Q: The target is the ImmA/IrrE family metallo-endopeptidase from Fannyhessea vaginae.

Target sequence: MYWDSSDYEAMSKMVIDIYLDYEIRTFPVDEKDVCRKLSVKLLRYSDFPNFVKAVSEDAFYVPPTTKNPPIIFYNDLQMNEGRRRYNVFHELKHFVCGDTEETLHDENMADFFARYFMCPIPVLISRRVSDIPTIMSDYNIGLQAANNVLNNLRNRRMRHGDKIFEHEKALVNLIEGGDEN

Starting binder: MDEELAEKLRREFEKLEKIKDIDSPAGRIKVKRIFKTAKKEIVVYQIFGEGSSEEALEELFEKVEKMLSLFENNDREEFKKKVRELLEELKK

Backbone model:
């Protein structure tokens, strides 16, 4: 089943809205701060019994009920910091979209959401980013995610050059124009 | 067992009967989602719920894990049997 380009645009707009609504201005994005701002509880596997890890190796999202807030559990024992952070943003998509079913489509969208949240394409364009080491270092993401980001960035540049789309201008202004006294 | 947890698990596992072809790629994804949701419900109940003993919840979780293993190993007759047995147990 093919992904509709409008689905990717919808994900990017959701990320931009979160940046604007909560005035997220710096990179690398702090996943703990984002969860706090969105009122999502972020809990470590290491604080709970081992069968929590048996639900999912990396992380999982628990929707709110009358007994619990929205929660992301994540595997804090994963040694790769970029992967730990990526896993949190992946589950954050399920919170933002209110996902109740984990389809292949929803998982692919969660992966795109995570990469875009950590490395928004319009910000990379405005900063003239073009290489893996810069993506990994300045945005604190792992190699595989950085490769996917760079592939997306190259495809974007091939189709549209360095154009900043109308819906992206507010985000770029938030990030690059934040020098006000 | 807490009636609320038992009802949630029963509702989730009853979805298995509505999957037209559990061996298709889409069917297998639905089965895995059902089991992930069931495991999440047990974990949430362990952390936030009241009533059932920790030992009983651990046994329940292990039953769910065993059922998923049977499905993944393509042991369909035993899988179906264990699903029926669990659904009957959840009604008590």
């Amino acid at each position: 089943m093919y992904w509709d380009s409008s689905d990717y645009e919808a994900m990017s707009k959701m990320v931009i809205d979160i940046y604007l609504d909560y005035e997220i201005r710096t990179f690398p994005v702090d996943e703990k701060d984002v969860c706090r701002k969105l009122s999502v509880k972020l809990l470590r596997y290491s604080d709970f019994p081992n069968f929590v890890k048996a639900v999912s190796e990396d992380a999982f999202y628990v929707p709110p009920t009358t007994k619990n807030p929205p929660i992301i559990f994540y595997n804090d024992l994963q040694m790769n910091e970029g992967r730990r952070r990526y896993n949190v943003f992946h589950e954050l998509k399920h919170f933002v979209c209110g996902d109740t079913e984990e389809t292949l489509h929803d998982e692919n969208m969660a992966d795109f959401f995570a990469r875009y949240f950590m490395c928004p394409i319009p910000v990379l364009i405005s900063r003239r980013v073009s290489d893996i080491p810069t993506i990994m270092s300045d945005y604190n993401i792992g190699l595989q995610a950085a490769n996917n980001v760079l592939n997306n960035l190259r495809n974007r540049r091939m189709r549209h050059g360095d154009k900043i789309f109308e819906h992206e201008k507010a985000l770029v202004n938030l990030i690059e124009g934040g020098d006000e006294n | 067992m807490d009636e609320e947890l038992a009802e949630k698990l029963r509702r989730e596992f009853e979805k298995l009967e509505k999957i037209k072809d559990i061996d298709s790629p889409a069917g297998r994804i639905k089965v895995k989602r059902i089991f992930k949701t069931a495991k999440k419900e047990i974990v949430v109940y362990q952390i936030f719920g009241e009533g059932s003993s920790e030992e009983a919840l651990e046994e329940l979780f292990e039953k769910v894990e065993k059922m998923l293993s049977l499905f993944e190993n393509n042991d369909r007759e035993e899988f179906k049997k264990k699903v029926r047995e669990l659904l009957e147990e959840l009604k008590k």

A: Every structure and binding outcome here comes from computation, not measurement.

Q: How would E4V/R33M in the binder change its interaction with the target?

A: It likely wouldn't change the predicted binding, so the starting design remains the parent sequence. In the binder's first helix, V4 gives up the salt bridge that E4 makes with target K67. In its second helix, M33 rests against target E102 much as the arginine does. Neither binder charge seems essential in this setting.

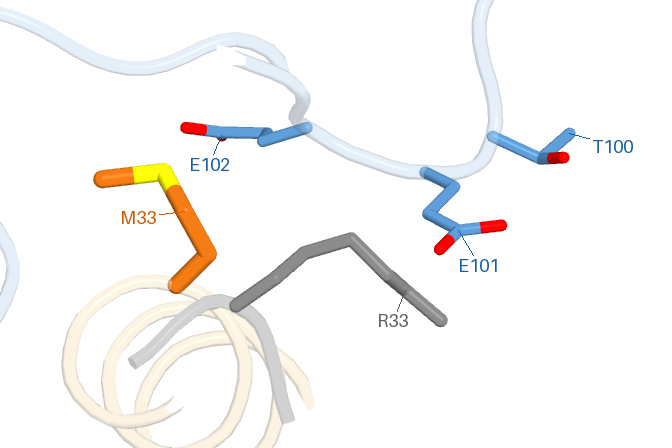
R33M is shown with the old side chain in gray, the new one in orange, and target T100, E101 and E102 in blue. Only one of the repeated predictions is pictured each time, with dashes for its possible hydrogen bonds; a bond that most other predictions lack is treated as absent in the text.

Q: Would I29F/I47L tighten or loosen the grip on the target?

A: Tighten it, by prediction. Both swaps lie in the second helix. I29 has no lasting contact, whereas the larger F29 reaches target T103, L104 and E107. L47 keeps the isoleucine's contacts with target F48 and F73 and adds F51. Binder R33 also forms salt bridges with target E102 and E107, while E4 loses its bridge. Fuller packing at either site could explain the gain, and both swaps enter the parent sequence.

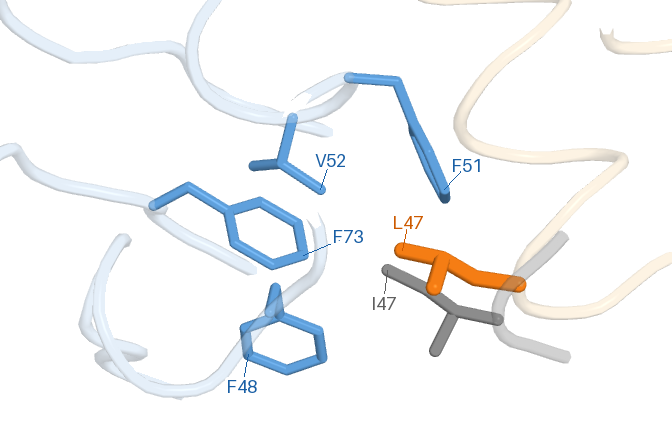
I47L is shown with target F48, F51, V52 and F73.

Q: True or false: with F29M/F48D/E65Y, the binder no longer binds as well as the parent sequence.

A: True, it is predicted to bind far less well. M29 loses the ring's contacts, and R33 loses its salt bridges. Binder F48 lies against target N68 and I71; aspartate there meets target K67 and hydrogen-bonds to N68 but leaves the nonpolar I71. Y65, in the third helix, presses more closely on target A54. Removing two aromatic contacts is a plausible cause, though the swaps cannot be judged separately.

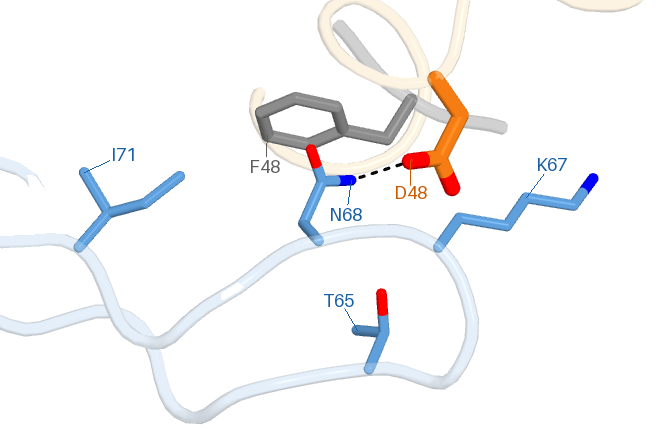
F48D is shown with target T65, K67, N68 and I71.

Q: How would K39L change the interaction?

A: It would greatly weaken the predicted binding. From the second helix, K39 hydrogen-bonds to the backbone of target A54 and leans on V55. Leucine's side chain cannot make that bond and only grazes the two residues. Farther away, binder F29 loses target T103 and L104. The lysine may therefore help hold the whole helix in position.

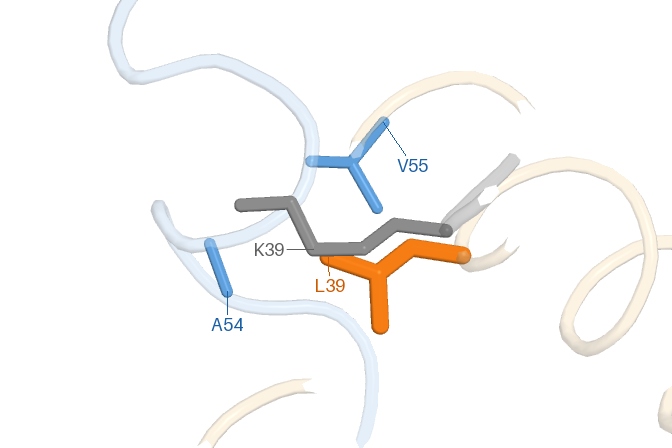
K39L is shown with target A54 and V55.

Q: Would Q46I tighten or loosen the grip?

A: Tighten it, in the model, and this mutant becomes the parent sequence. Position 46, in the second helix, touches target F51 before and after, but a nonpolar side chain probably suits that ring better than an amide does. Elsewhere, binder F61 picks up target V55, while binder V43 and V44 lose target V55 and V62, respectively.

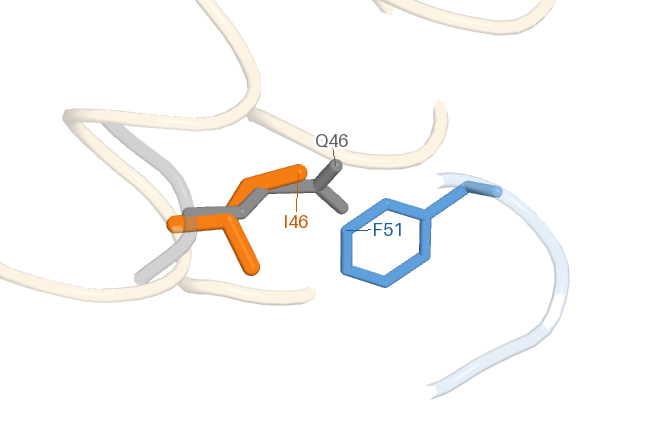
Q46I is shown with target F51.

Q: True or false: F29I/L47N/M67A binds less well than the parent sequence.

A: True, and the predicted drop is large. I29 fails to reach target T103 and L104, and binder R33 loses its salt bridges. Where L47 touches target F48, F51 and F73, the polar N47 retains only F48. Position 67, in the third helix, has no stable contact either way. The lost packing at 29 and 47 looks responsible, although M67A could also affect the binder's fold.

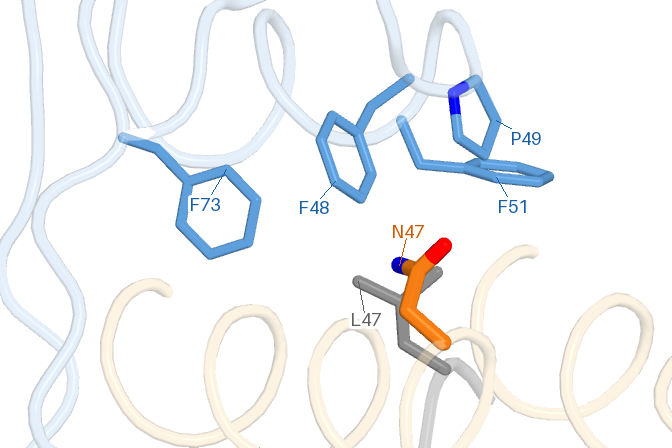
L47N is shown with target F48, P49, F51 and F73.

Q: What would K36P/L47F/E58P do to the interaction?

A: It would weaken it severely, according to the prediction. In the parent sequence, K36 pairs with target E102, L47 sits among three target phenylalanines, and E58 skims target F51. The mutant cannot be placed reliably on the target, so its contacts are unknown. Prolines may well disrupt the second and third helices, which leaves the effect of L47F alone an open question.

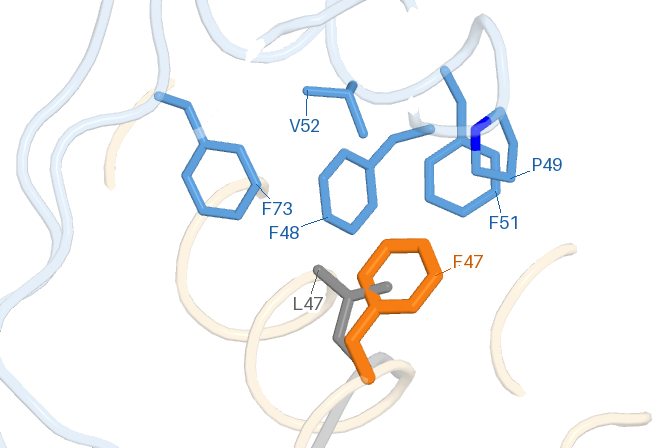
L47F is shown with target F48, P49, F51, V52 and F73.

Q: Would I46L/F61L/E65Q make the grip tighter or looser?

A: Tighter, as modelled, and all three swaps join the parent sequence. L46 stays against target F51. In the third helix, L61 keeps target A54 but gives up the phenylalanine's contacts with F51 and V55, and Q65 brushes A54 as the glutamate does. Meanwhile binder V43 gains target V52 and V55, and binder K36 gains V55 as K39 loses it. A smaller residue at 61 may let the second helix settle better, but no single swap can take the credit.

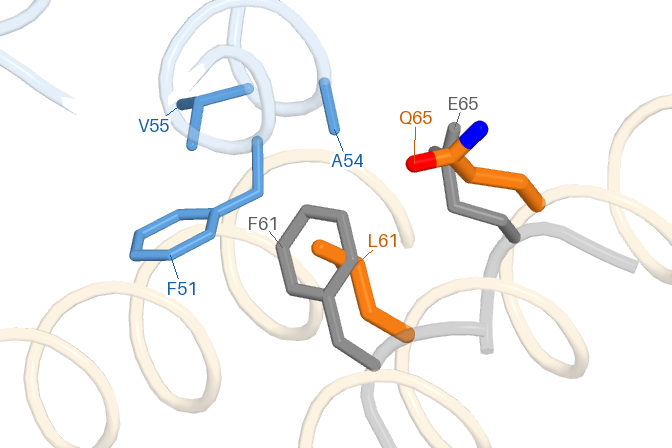
F61L/E65Q is shown with target F51, A54 and V55.

Q: True or false: with L47R, the binder falls short of the parent sequence.

A: True, its computed binding is far weaker. Arginine keeps target F48 but loses F51 and F73, and binder V43 comes away from target V52. This aromatic cluster appears to be a poor home for a charge, which agrees with the asparagine mutant losing the same two rings.

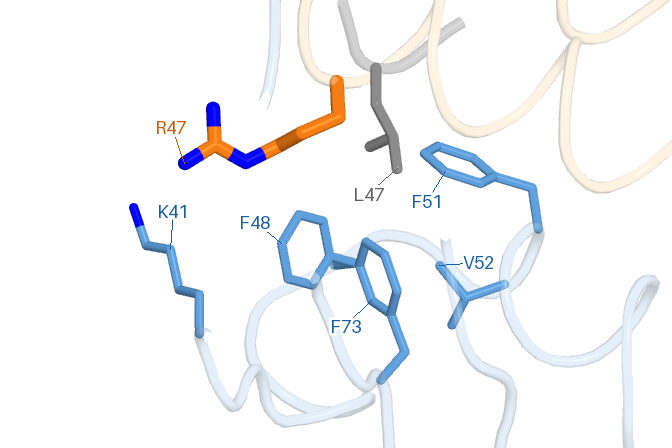
L47R is shown with target K41, F48, F51, V52 and F73.

Q: How would A26E/K91R affect the interaction?

A: It likely wouldn't, as predicted binding is about the same, and the parent sequence stays. Position 26 in the second helix and position 91 in the fourth make no persistent contact with the target before or after the swaps.

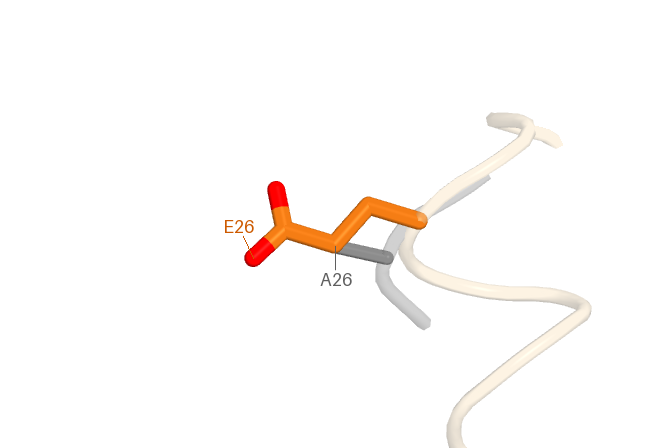
A26E is shown, with no target residue close enough to draw.

Q: Would K40Q/L47M tighten or loosen the hold on the target?

A: Loosen it, by prediction, though the contacts don't explain why. Q40, in the second helix, still lies against target V55 and F60 and hydrogen-bonds to the backbone of target Y61. M47 still touches all three phenylalanines. Losing the positive charge near target E102 could matter, as could methionine's greater flexibility.

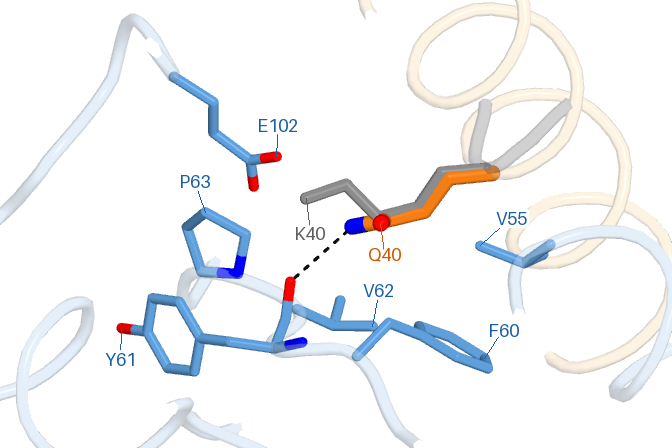
K40Q is shown with target V55, F60, Y61, V62, P63 and E102.

Q: True or false: with E17L, the binder no longer binds as well as the parent sequence.

A: False; it is expected to bind about as well. Neither glutamate nor leucine at this first-helix position engages the target, so the added nonpolar surface apparently has nothing to offer the interface. The swap is not carried forward.

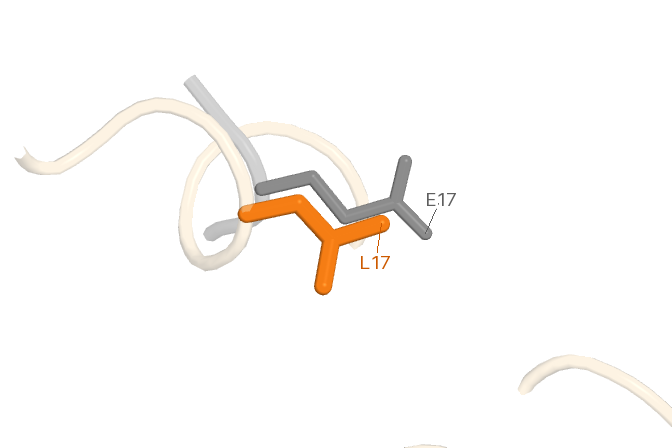
E17L is shown, with no target residue near enough to draw.

Q: How would L46Y change the interaction?

A: It would weaken it in the model. Tyrosine keeps the leucine's contact with target F51 and adds P49, but neighboring binder L47 loses F51, which now meets binder E58 and L61. The bulkier ring may gain its extra contact at the expense of a better fit next door.

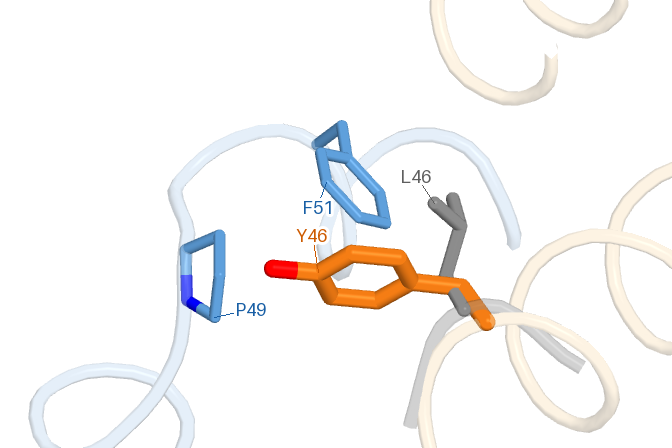
L46Y is shown with target P49 and F51.

Q: Would F48W/E58M tighten or loosen the binder's grip?

A: Neither, likely: the prediction is about level, and the parent sequence is unchanged. W48, in the second helix, keeps target N68 and I71 and adds F73. M58, in the third, rests on target F51, which the glutamate only grazes. Extra contact here brings no evident benefit.

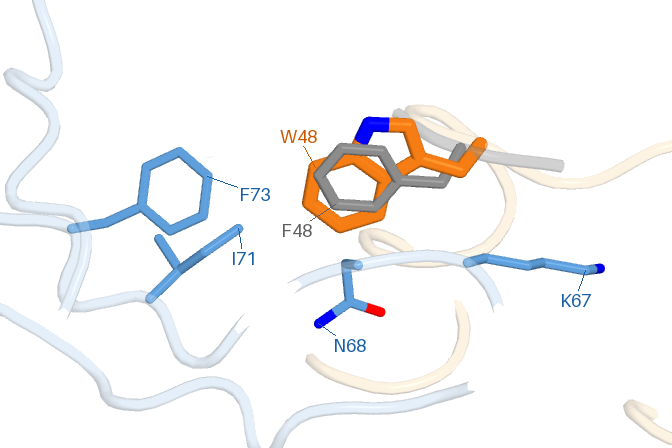
F48W is shown with target K67, N68, I71 and F73.

Q: True or false: A26E/R33S/F48W binds less well than the parent sequence.

A: False; it is predicted to bind about equally well, so the parent sequence stands. E26 stays clear of the target, and W48 again adds target F73. S33 gives up the arginine's salt bridges with target E102 and E107 and instead hydrogen-bonds to the backbone of E102, while binder K36 packs against that residue. Those bridges seem dispensable here, although the new contacts may be compensating.

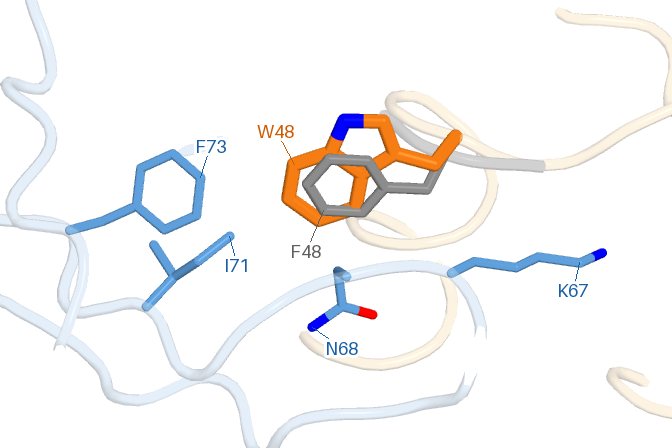
F48W is shown beside target K67, N68, I71 and F73.

Q: What would V43F do to the interaction?

A: It would weaken the computed binding. V43, in the second helix, fits against target F51, V52 and V55. Phenylalanine keeps these and reaches F60 and F73 as well, but binder K36, L47 and L61 lose target V55, F51 and A54, respectively. A large ring in the middle of the interface probably pushes other side chains out of place.

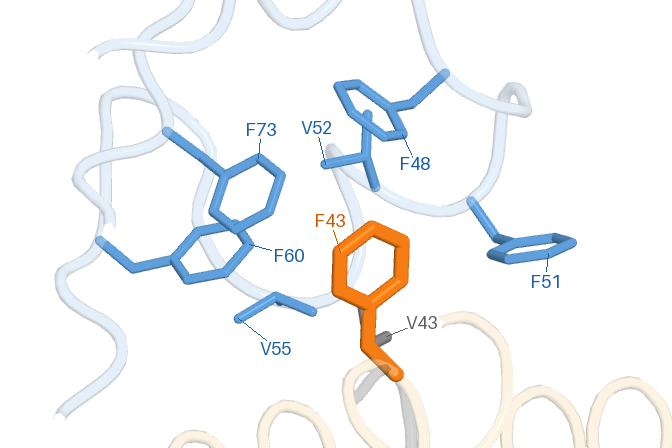
V43F is shown with target F48, F51, V52, V55, F60 and F73.

Q: Would A26E alone tighten or loosen the grip?

A: Neither, most likely, going by the prediction, and it is not kept. Neither alanine nor glutamate makes a lasting target contact here, as in the mutants that combine this swap with others.

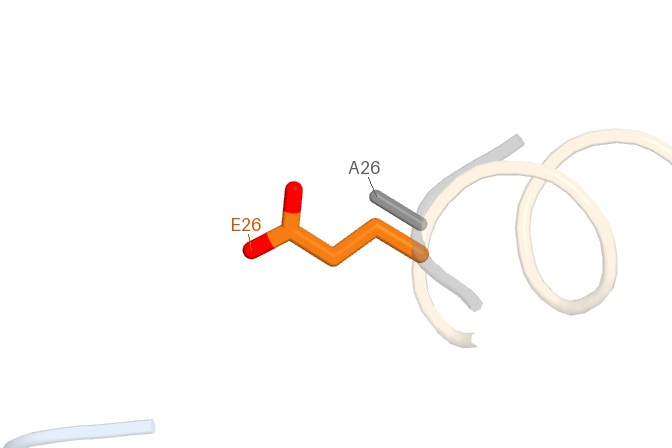
A26E is shown, with no target residue within drawing distance.

Q: Which design comes out best overall?

A: The one carrying I29F/Q46L/I47L/F61L/E65Q relative to the start. It is predicted to bind far better than the starting design, and its interface is modelled with confidence.

Final binder: MDEELAEKLRREFEKLEKIKDIDSPAGRFKVKRIFKTAKKEIVVYLLFGEGSSEEALEELLEKVQKMLSLFENNDREEFKKKVRELLEELKK

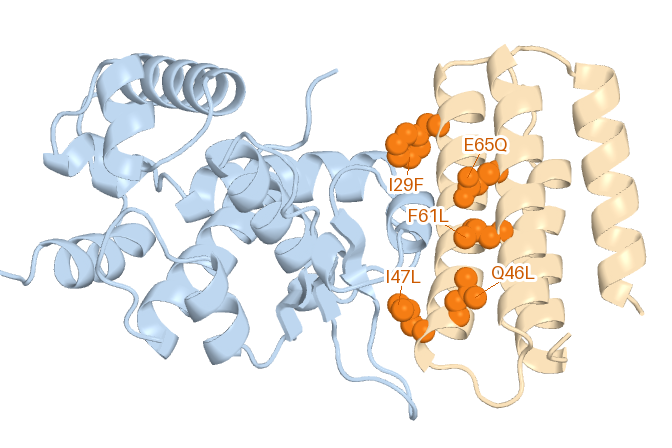
The final complex is shown with the target in pale blue, the binder in pale orange, and the side chains that differ from the start as orange spheres.

Q: What does this target want from a binder?

A: The predictions favor an interface carried by the binder's second helix, with moderately sized nonpolar side chains at its center. Leucine at 47 fits among target F48, F51 and F73, leucine or isoleucine at 46 covers F51, and valine at 43 meets F51, V52 and V55. On either side, the favored designs have aromatic residues: phenylalanine at 29 against target T103, L104 and E107, and phenylalanine or tryptophan at 48 against target N68 and I71. They also accommodate leucine at 61 beside target A54, though positions 29, 48 and 61 change only alongside other swaps.

Among polar contacts, the clearest preference is for binder K39, bonded to the backbone of target A54. Binder K40, bonded to the backbone of target Y61, and K36, paired with target E102, are reasonable to keep on less direct evidence, while R33 appears replaceable.

The predictions argue against charged or polar residues at 47, large rings at 43 or 46, leucine at 39 and, probably, prolines within the helices. They show no gain from the swaps at 17, 26 and 91, away from the interface, and they favor a side chain that fits with its neighbors over one that simply touches more of the target.